Q: The target is a transposase TnpC homeodomain domain-containing protein from Reyranella soli: MPSDLSAQRVELDCRRAELHCRSKALKAPRRDATEAQERAFVAELDRLEVASDELEQEISDLKTRAGQPLA

The starting binder, our first baseline, is a nanobody: QVQLQESGGGLVQPGGSLRLSCSASGSDYIFKYAGWYRQALGKQRELVANIIFGGITNYIDSVKGRFTISRDNAKNMVYLQMNSLKPEDTAVYFCNAVLKDIRPDVPARLYWGQGTQVTVSS

This is the structural model for those sequences.
């Protein structure tokens, strides 16, 4: 039971670190970029935001199962 | 038409401070991404700092601990607080942003400002 929650916490921490690396690598295209390049940047930003929101929800759910207060 | 306008640049002595501002004209927006870039004379533009959804910030190593990026969505503003300025920080500073209009059917778009000069000289 506690060891299962510990393994889940480790997995979620790894995914959080991965998302942080992807967001840190995020660079806006140059001013002279094509419209398609700008749309691709905005789309990647949206994908990262969705992934981040989903991960934070999973972390919140894990804390509830462990009986820890949300904070 | 949305426009980004930088302000707050100027001449300052080493060790001094400046606060750059980037304002978005028009209606209410959410800053999904904002970045500050700089370009020194004879060099390529480089990222300095960015802030994205959820308040995640990133900085290049040479400015960590000295510069702070922040945003105020209620005022359509992004800021770069620059402390402990050094001559090597001399550059034109540009902001950019991905702005989402609060209207749900308007897609987010990327915008660039025109730049503001920062000069650090004794």
């Amino acid at each position: 039971m506690p060891s299962d929650l510990s393994a889940q916490r480790v997995e979620l921490d790894c995914r959080r670190a991965e998302l942080h690396c992807r967001s840190k690598a995020l660079k806006a295209p140059r001013r002279d970029a094509t419209e398609a390049q700008e749309r691709a940047f905005v789309a990647e930003l949206d994908r990262l935001e969705v992934a981040s929101d989903e991960l934070e929800q999973e972390i919140s759910d894990l804390k509830t199962r462990a009986g820890q207060p949300l904070a | 038409q949305v426009q980004l306008q930088e302000s707050g640049g100027g001449l300052v002595q080493p060790g001094g401070s400046l606060r750059l501002s980037c304002s978005a004209s028009g209606s209410d927006y959410i800053f999904k991404y904002a970045g500050w870039y700089r370009q020194a004379l004879g060099k390529q533009r480089e990222l300095v700092a960015n802030i994205i959804f959820g308040g995640i910030t990133n900085y290049i190593d040479s400015v960590k601990g000295r510069f702070t990026i922040s945003r105020d969505n209620a005022k359509n503003m992004v800021y770069l607080q620059m402390n402990s300025l050094k001559p090597e920080d001399t550059a034109v500073y540009f902001c950019n942003a991905v702005l989402k209009d609060i209207r749900p059917d308007v897609p987010a778009r990327l915008y660039w400002g025109q730049g503001t000069q920062v000069t650090v000289s004794s």

Where does it sit?

A: On the target's helical surface from Glu38 to Glu56, nearby His20, Ser23 and Lys24, and the loop from Leu26 to Arg31. All structures and effects on binding here are computational predictions, not measurements.

Q: Binder Tyr33 touches target Leu26, Ala28, Phe41 and Leu45; binder Asn50 hydrogen-bonds to target Leu26; binder Phe53 meets target Leu45, Leu48, Glu49 and Ser52. True or false: p.Tyr33Lys, p.Asn50Gln and p.Phe53Met together would cost binding.

A: True, predicted binding falls. No reliable pose emerges, but losing both aromatic rings may leave the target's hydrophobic patch poorly covered.

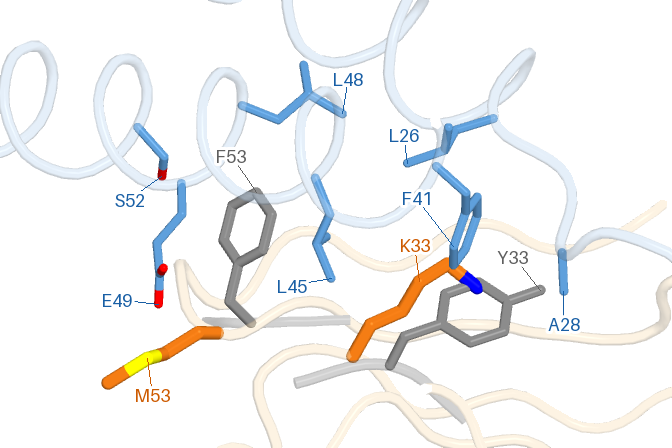
Edits p.Tyr33Lys and p.Phe53Met near target Phe41, Leu45 and Glu49, with old side chains gray, new ones orange and target residues blue. In every panel, a dashed line is a polar contact in that particular model; a bond that most other predictions lack is treated as absent in the text.

Q: Binder Ile52 rests against target Ser23 and Leu45. Does p.Ile52Phe strengthen the hold?

A: Yes, predicted binding strengthens, and this becomes the baseline. Phenylalanine keeps both contacts and reaches target Leu48, probably filling the hydrophobic space better. Binder Leu110 gains a backbone hydrogen bond to target Glu38, while binder Tyr37 loses one to target Ala28.

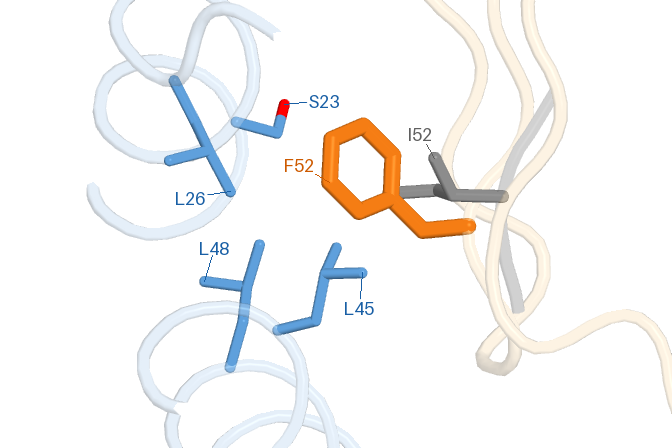
Edit p.Ile52Phe near target Ser23, Leu45 and Leu48.

Q: Binder Lys32 forms salt bridges with target Asp46 and Glu49, binder Val98 touches target Phe41, Val42 and Leu45, and binder Arg109 grazes target Glu38. Should I worry about p.Lys32Arg, p.Val98Ile and p.Arg109Lys?

A: Yes, binding is predicted to worsen sharply. Binder Arg32 and Ile98 keep the old partners, though Lys109 has no steady contact and Leu110 loses its hydrogen bond. That hardly explains so large a drop.

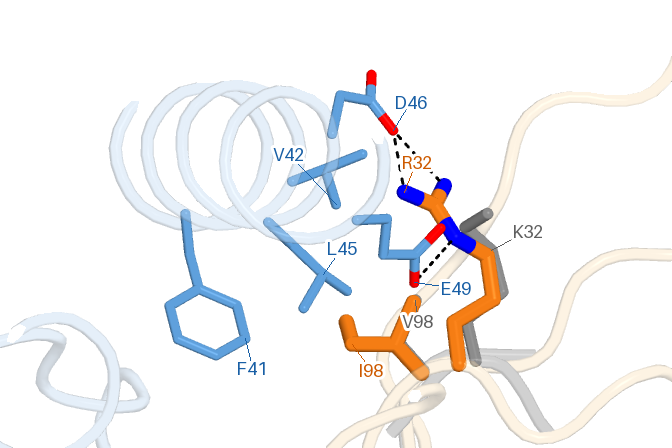
Edits p.Val98Ile and p.Lys32Arg near target Phe41, Asp46 and Glu49.

Q: Binder Ile56 touches target His20, binder Arg109 grazes target Glu38, and binder Leu110 meets target Pro29 and Glu38. Do p.Ile56Ser, p.Arg109Tyr and p.Leu110Ile hurt?

A: Yes, they hurt predicted binding. Binder Ile110 adds target Phe41 but loses the backbone hydrogen bond, and neither Ser56 nor Tyr109 engages the target steadily. The losses may outweigh the gains.

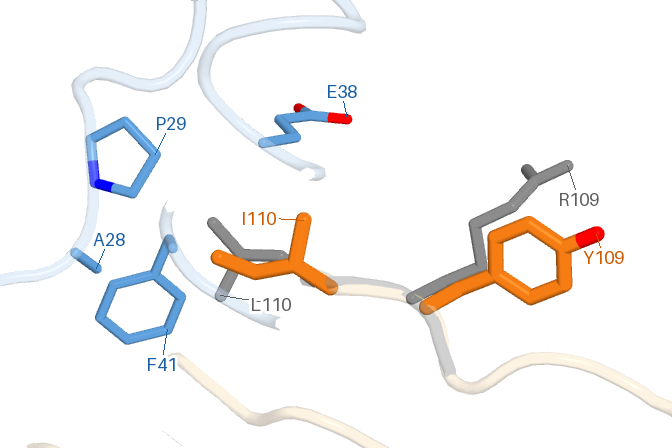
Edits p.Leu110Ile and p.Arg109Tyr near target Pro29, Glu38 and Phe41.

Q: Binder Phe52 and Val98 share target Leu45, and binder Ala108 brushes target Val42. True or false: p.Phe52Asn, p.Val98Tyr and p.Ala108Ile would cost binding.

A: True, a large loss is predicted, with no dependable pose. Polar asparagine may suit the patch poorly, and tyrosine may crowd it.

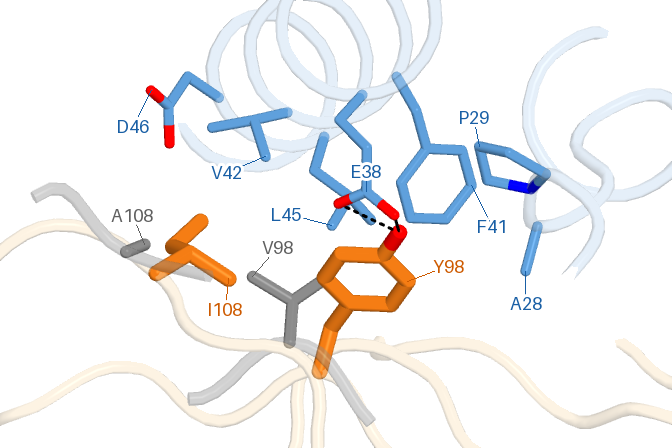
Edits p.Val98Tyr and p.Ala108Ile near target Phe41, Val42 and Leu45.

Q: Binder Tyr33, Phe53 and Leu110 have contacts including target Phe41, Glu49 and Pro29, respectively. Do p.Tyr33Phe, p.Phe53Tyr and p.Leu110Trp strengthen binding?

A: No, computed binding gets far weaker, and the binder's placement is uncertain. Tryptophan's bulk or the altered hydroxyl groups could be responsible.

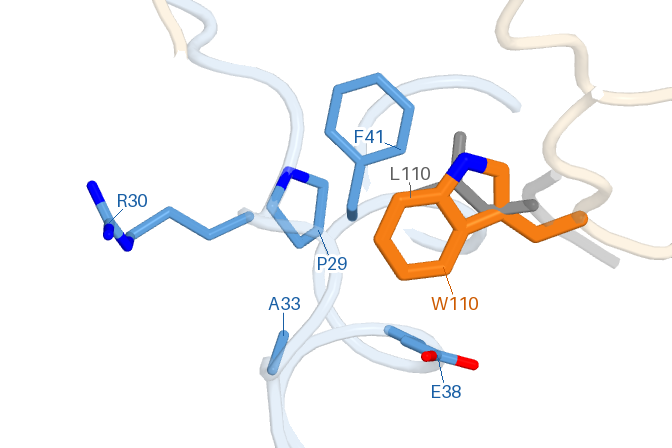
Edit p.Leu110Trp near target Pro29, Glu38 and Phe41.

Q: Binder Asn58 hydrogen-bonds to target Ser23 and lies against target Lys24. I'm worried p.Asn58Asp might wreck binding. Should I be?

A: Binding is predicted to worsen, yes. Aspartate still touches target Lys24 but forms no salt bridge, so the lost hydrogen bond probably goes uncompensated.

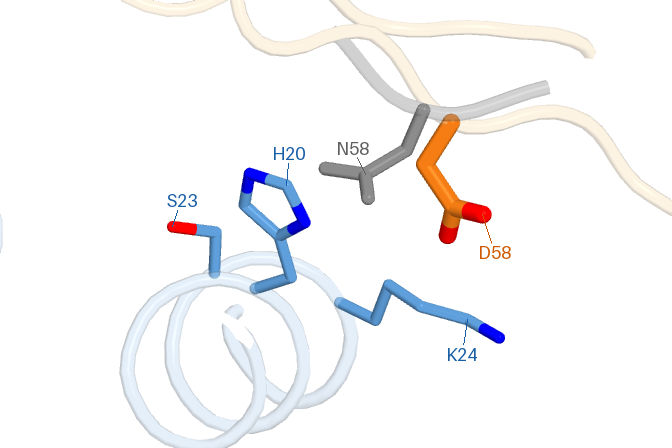
Edit p.Asn58Asp near target Ser23 and Lys24.

Q: Binder Phe52 touches target Ser23, Leu45 and Leu48, while binder Phe53 and Ile56 meet target Glu49 and His20, respectively. Do p.Phe52Asn, p.Phe53Asp and p.Ile56Val hurt?

A: Yes, predicted binding suffers badly. No pose is trustworthy, but the variant removes two rings and could put a negative charge beside acidic target Glu49.

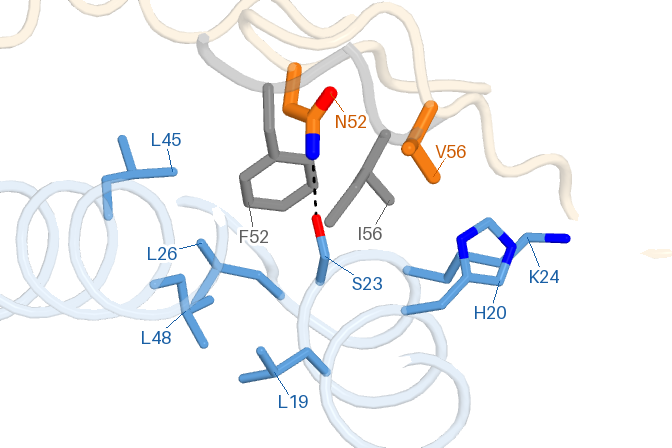
Edits p.Phe52Asn and p.Ile56Val near target His20, Ser23 and Leu45.

Q: Binder Lys32 pairs with target Asp46 and Glu49, binder Gly54 skims target Ser52, and binder Asn58 bonds to target Ser23. True or false: p.Lys32Thr, p.Gly54Ser and p.Asn58Asp would cost binding.

A: True, the predicted loss is large. All three new residues make only glancing contacts. Losing the salt bridges plausibly compounds the lost hydrogen bond.

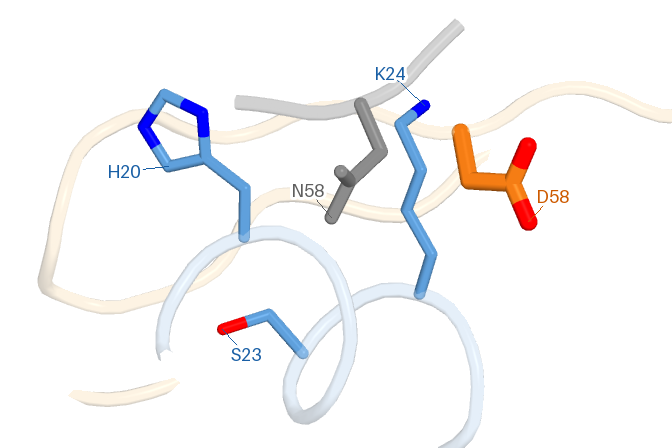
Edit p.Asn58Asp near target His20, Ser23 and Lys24.

Q: Binder Phe52 and Asn58 share target Ser23, and binder Arg109 grazes target Glu38. Do p.Phe52Gly, p.Asn58Pro and p.Arg109Pro tighten the hold?

A: No, modelled binding gets much weaker, without a reliable pose. Glycine removes the ring, and the prolines may distort the backbone.

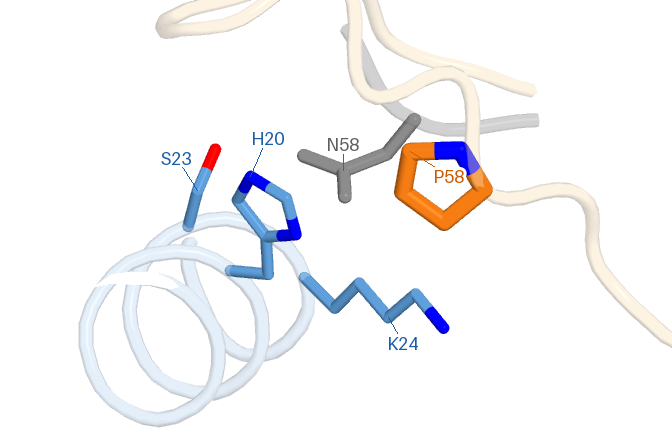
Edit p.Asn58Pro near target Ser23 and Lys24.

Q: Binder Tyr33 and Val98 both touch target Phe41 and Leu45, and binder Phe53 meets target Glu49. Should p.Tyr33Phe, p.Phe53Met and p.Val98Leu worry me?

A: Yes, binding is expected to worsen greatly, and the new contacts are uncertain. All three replacements are hydrophobic, suggesting that shape, or tyrosine's hydroxyl, also matters.

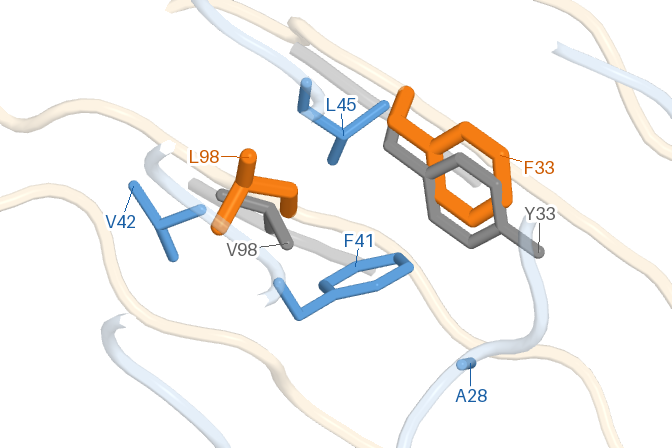
Edits p.Val98Leu and p.Tyr33Phe near target Phe41, Val42 and Leu45.

Q: Binder Asp28 has no steady target contact. Does p.Asp28Ser hurt?

A: No, predicted binding is essentially unchanged, probably because serine finds no partner either. The baseline stays.

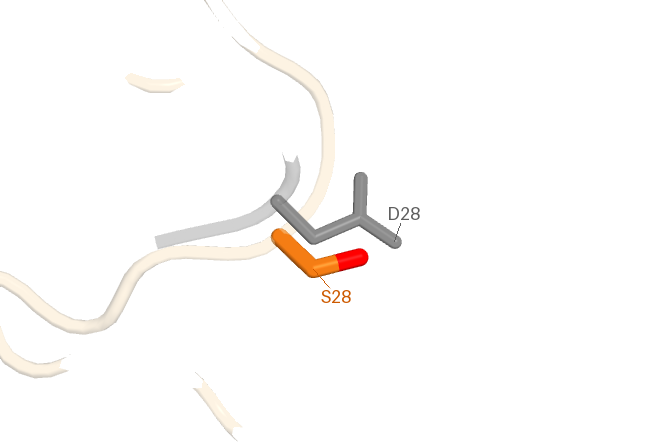
Edit p.Asp28Ser, with no target residue close enough to draw.

Q: Binder Ala108 just brushes target Val42. True or false: p.Ala108Pro would cost binding.

A: False; predicted binding is retained. Proline sits more fully against that valine, apparently to little effect, and the baseline stays.

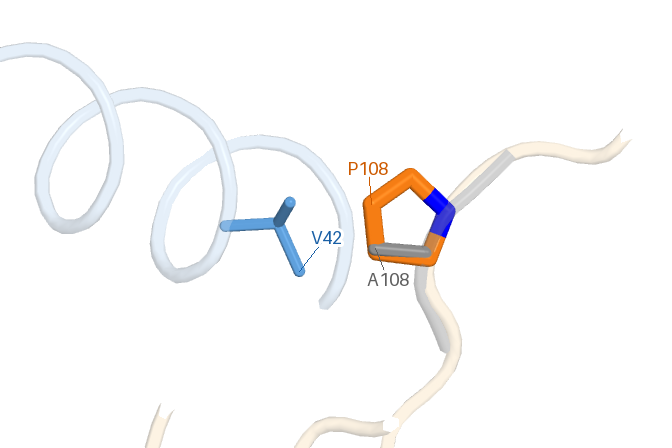
Edit p.Ala108Pro near target Val42.

Q: Binder Gly54 skims target Ser52, binder Asn58 bonds to target Ser23, and binder Ala108 brushes target Val42. Do p.Gly54Arg, p.Asn58Asp and p.Ala108Pro strengthen binding?

A: Yes, predicted binding strengthens, and all three enter the baseline. Binder Arg54 hydrogen-bonds to target Ser52, forms a salt bridge with target Asp53 and lies against target Glu56. Binder Asp58 and Pro108 touch target Lys24 and Val42, respectively, while binder Lys32 loses target Asp46. Alone, the aspartate is unfavorable and the proline neutral, so arginine reaching this acidic stretch is a plausible explanation, though no variant isolates it.

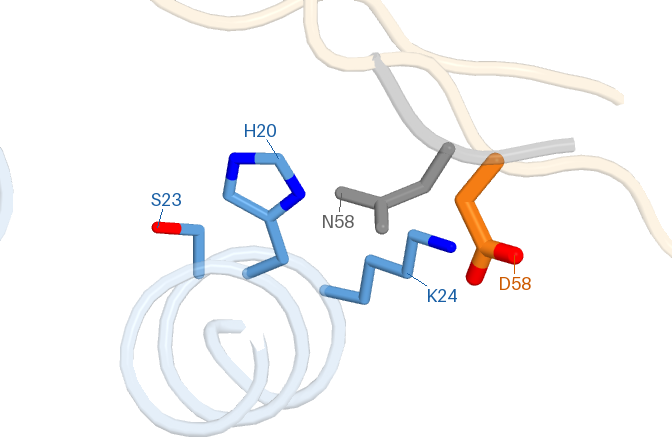
Edit p.Asn58Asp near target His20, Ser23 and Lys24.

Q: Now binder Lys32 pairs with target Glu49, binder Phe52 touches target Ser23, Lys24 and Leu45, and binder Asn96 grazes target Ala28. Should I worry about p.Lys32Asn, p.Phe52Gln and p.Asn96Leu?

A: Yes, a steep decline is predicted. Binder Gln52 hydrogen-bonds to the backbone of target Ser23, and binder Leu96 still only grazes its neighbor. That probably cannot replace the lost salt bridge and ring packing.

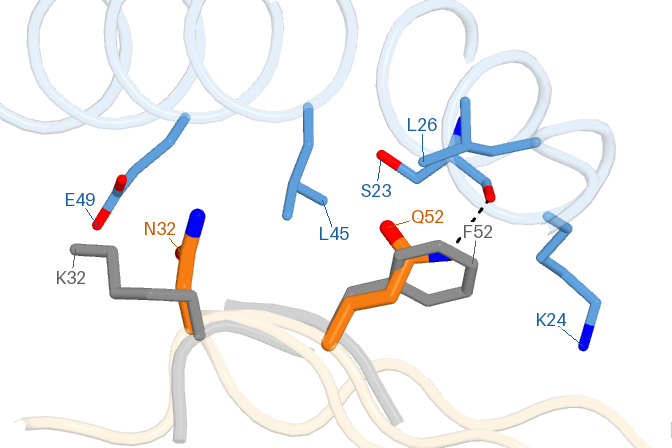
Edits p.Phe52Gln and p.Lys32Asn near target Ser23, Leu45 and Glu49.

Q: Binder Phe52 has those same contacts, binder Arg54 engages target Ser52, Asp53 and Glu56, and binder Leu110 touches target Pro29. Do p.Phe52Ser, p.Arg54Lys and p.Leu110Tyr hurt?

A: Yes, they hurt computed binding severely. Binder Ser52 has no steady contact, and binder Lys54 keeps only the salt bridge. Binder Tyr110 adds target Ala28, Glu38 and Phe41, seemingly without compensating.

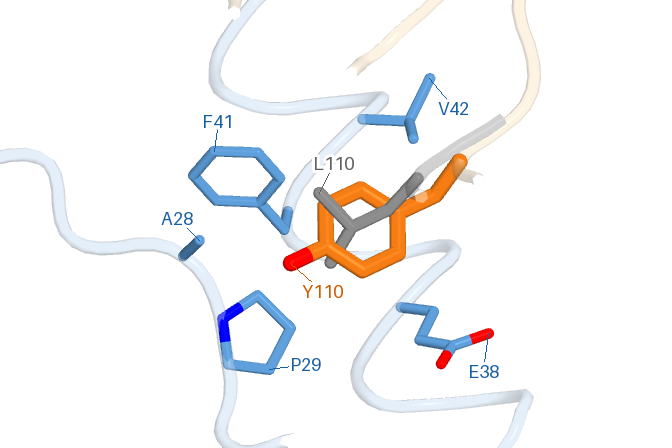
Edit p.Leu110Tyr near target Pro29, Glu38 and Phe41.

Q: Binder Asn50 grazes target Leu26, while binder Phe52 and Asp58 share target Lys24. True or false: p.Asn50Val, p.Phe52Tyr and p.Asp58Val would cost binding.

A: True, predicted binding drops heavily, although binder Tyr52 hydrogen-bonds to the target backbone at Ser23 and Leu26. Binder Val50 makes no steady contact. Binder Val58 keeps target Lys24, but binder Tyr52 and Ile56 lose it, so the new bonds may come at the expense of packing.

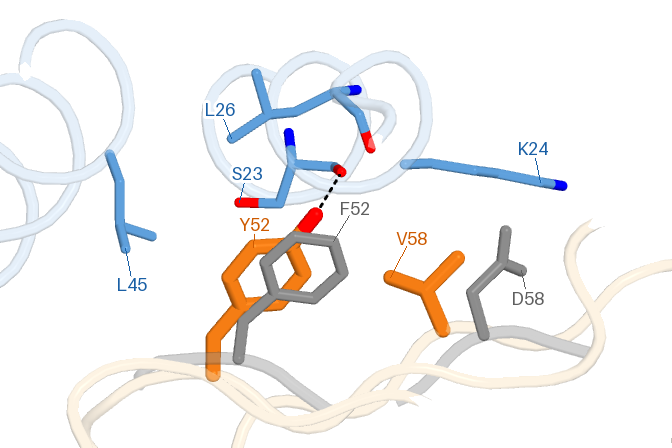
Edits p.Phe52Tyr and p.Asp58Val near target Ser23, Lys24 and Leu26.

Q: Binder Asp28, Gly55 and Pro104 all lack steady target contacts. Do p.Asp28Ser, p.Gly55Asp and p.Pro104Arg strengthen the hold?

A: Yes, predicted binding strengthens, and all three join the baseline. None of the new residues touches the target steadily, so the contacts do not explain the gain.

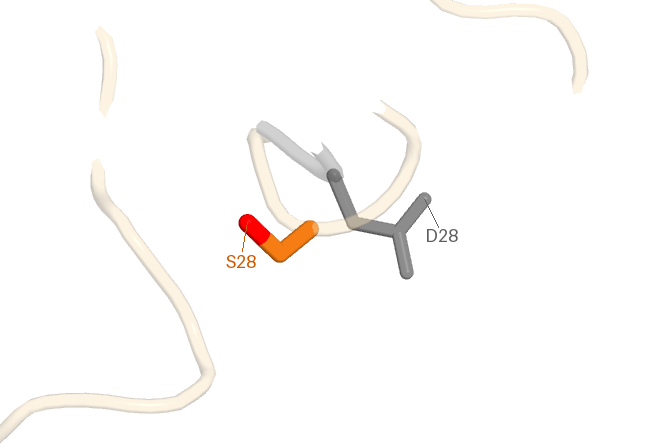
Edit p.Asp28Ser, with no target residue close enough to draw.

Q: Which design is best overall?

A: That last variant, predicted to bind far better than the start, with a confidently modelled interface. It carries p.Asp28Ser, p.Ile52Phe, p.Gly54Arg, p.Gly55Asp, p.Asn58Asp, p.Pro104Arg and p.Ala108Pro: QVQLQESGGGLVQPGGSLRLSCSASGSSYIFKYAGWYRQALGKQRELVANIFFRDITDYIDSVKGRFTISRDNAKNMVYLQMNSLKPEDTAVYFCNAVLKDIRRDVPPRLYWGQGTQVTVSS

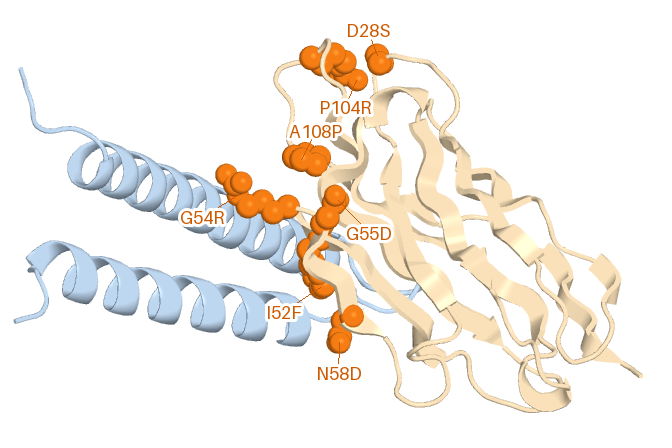
The final complex, with the target pale blue, the binder pale orange and side chains that differ from the start as orange spheres.

Q: What does this target want from a binder?

A: The predictions favor closely fitted hydrophobic cover around target Phe41, Val42, Leu45 and Leu48, supplied by binder Tyr33, Phe52, Phe53 and Val98. Of these, only Phe52 has its benefit isolated. They also favor positive side chains beside that patch, with binder Lys32 facing target Glu49 and binder Arg54 facing target Asp53. At the edges, nonpolar binder Ile56 covers target His20 and Lys24, and binder Leu110 covers target Pro29.

They disfavor small or polar replacements for binder Phe52, short neutral ones for binder Lys32, larger ones for binder Val98, and changes to binder Tyr33 or Phe53, though all those warnings come from combined edits. They also disfavor p.Asn58Asp on its own. Here, even conservative swaps or extra hydrogen bonds can accompany large predicted losses.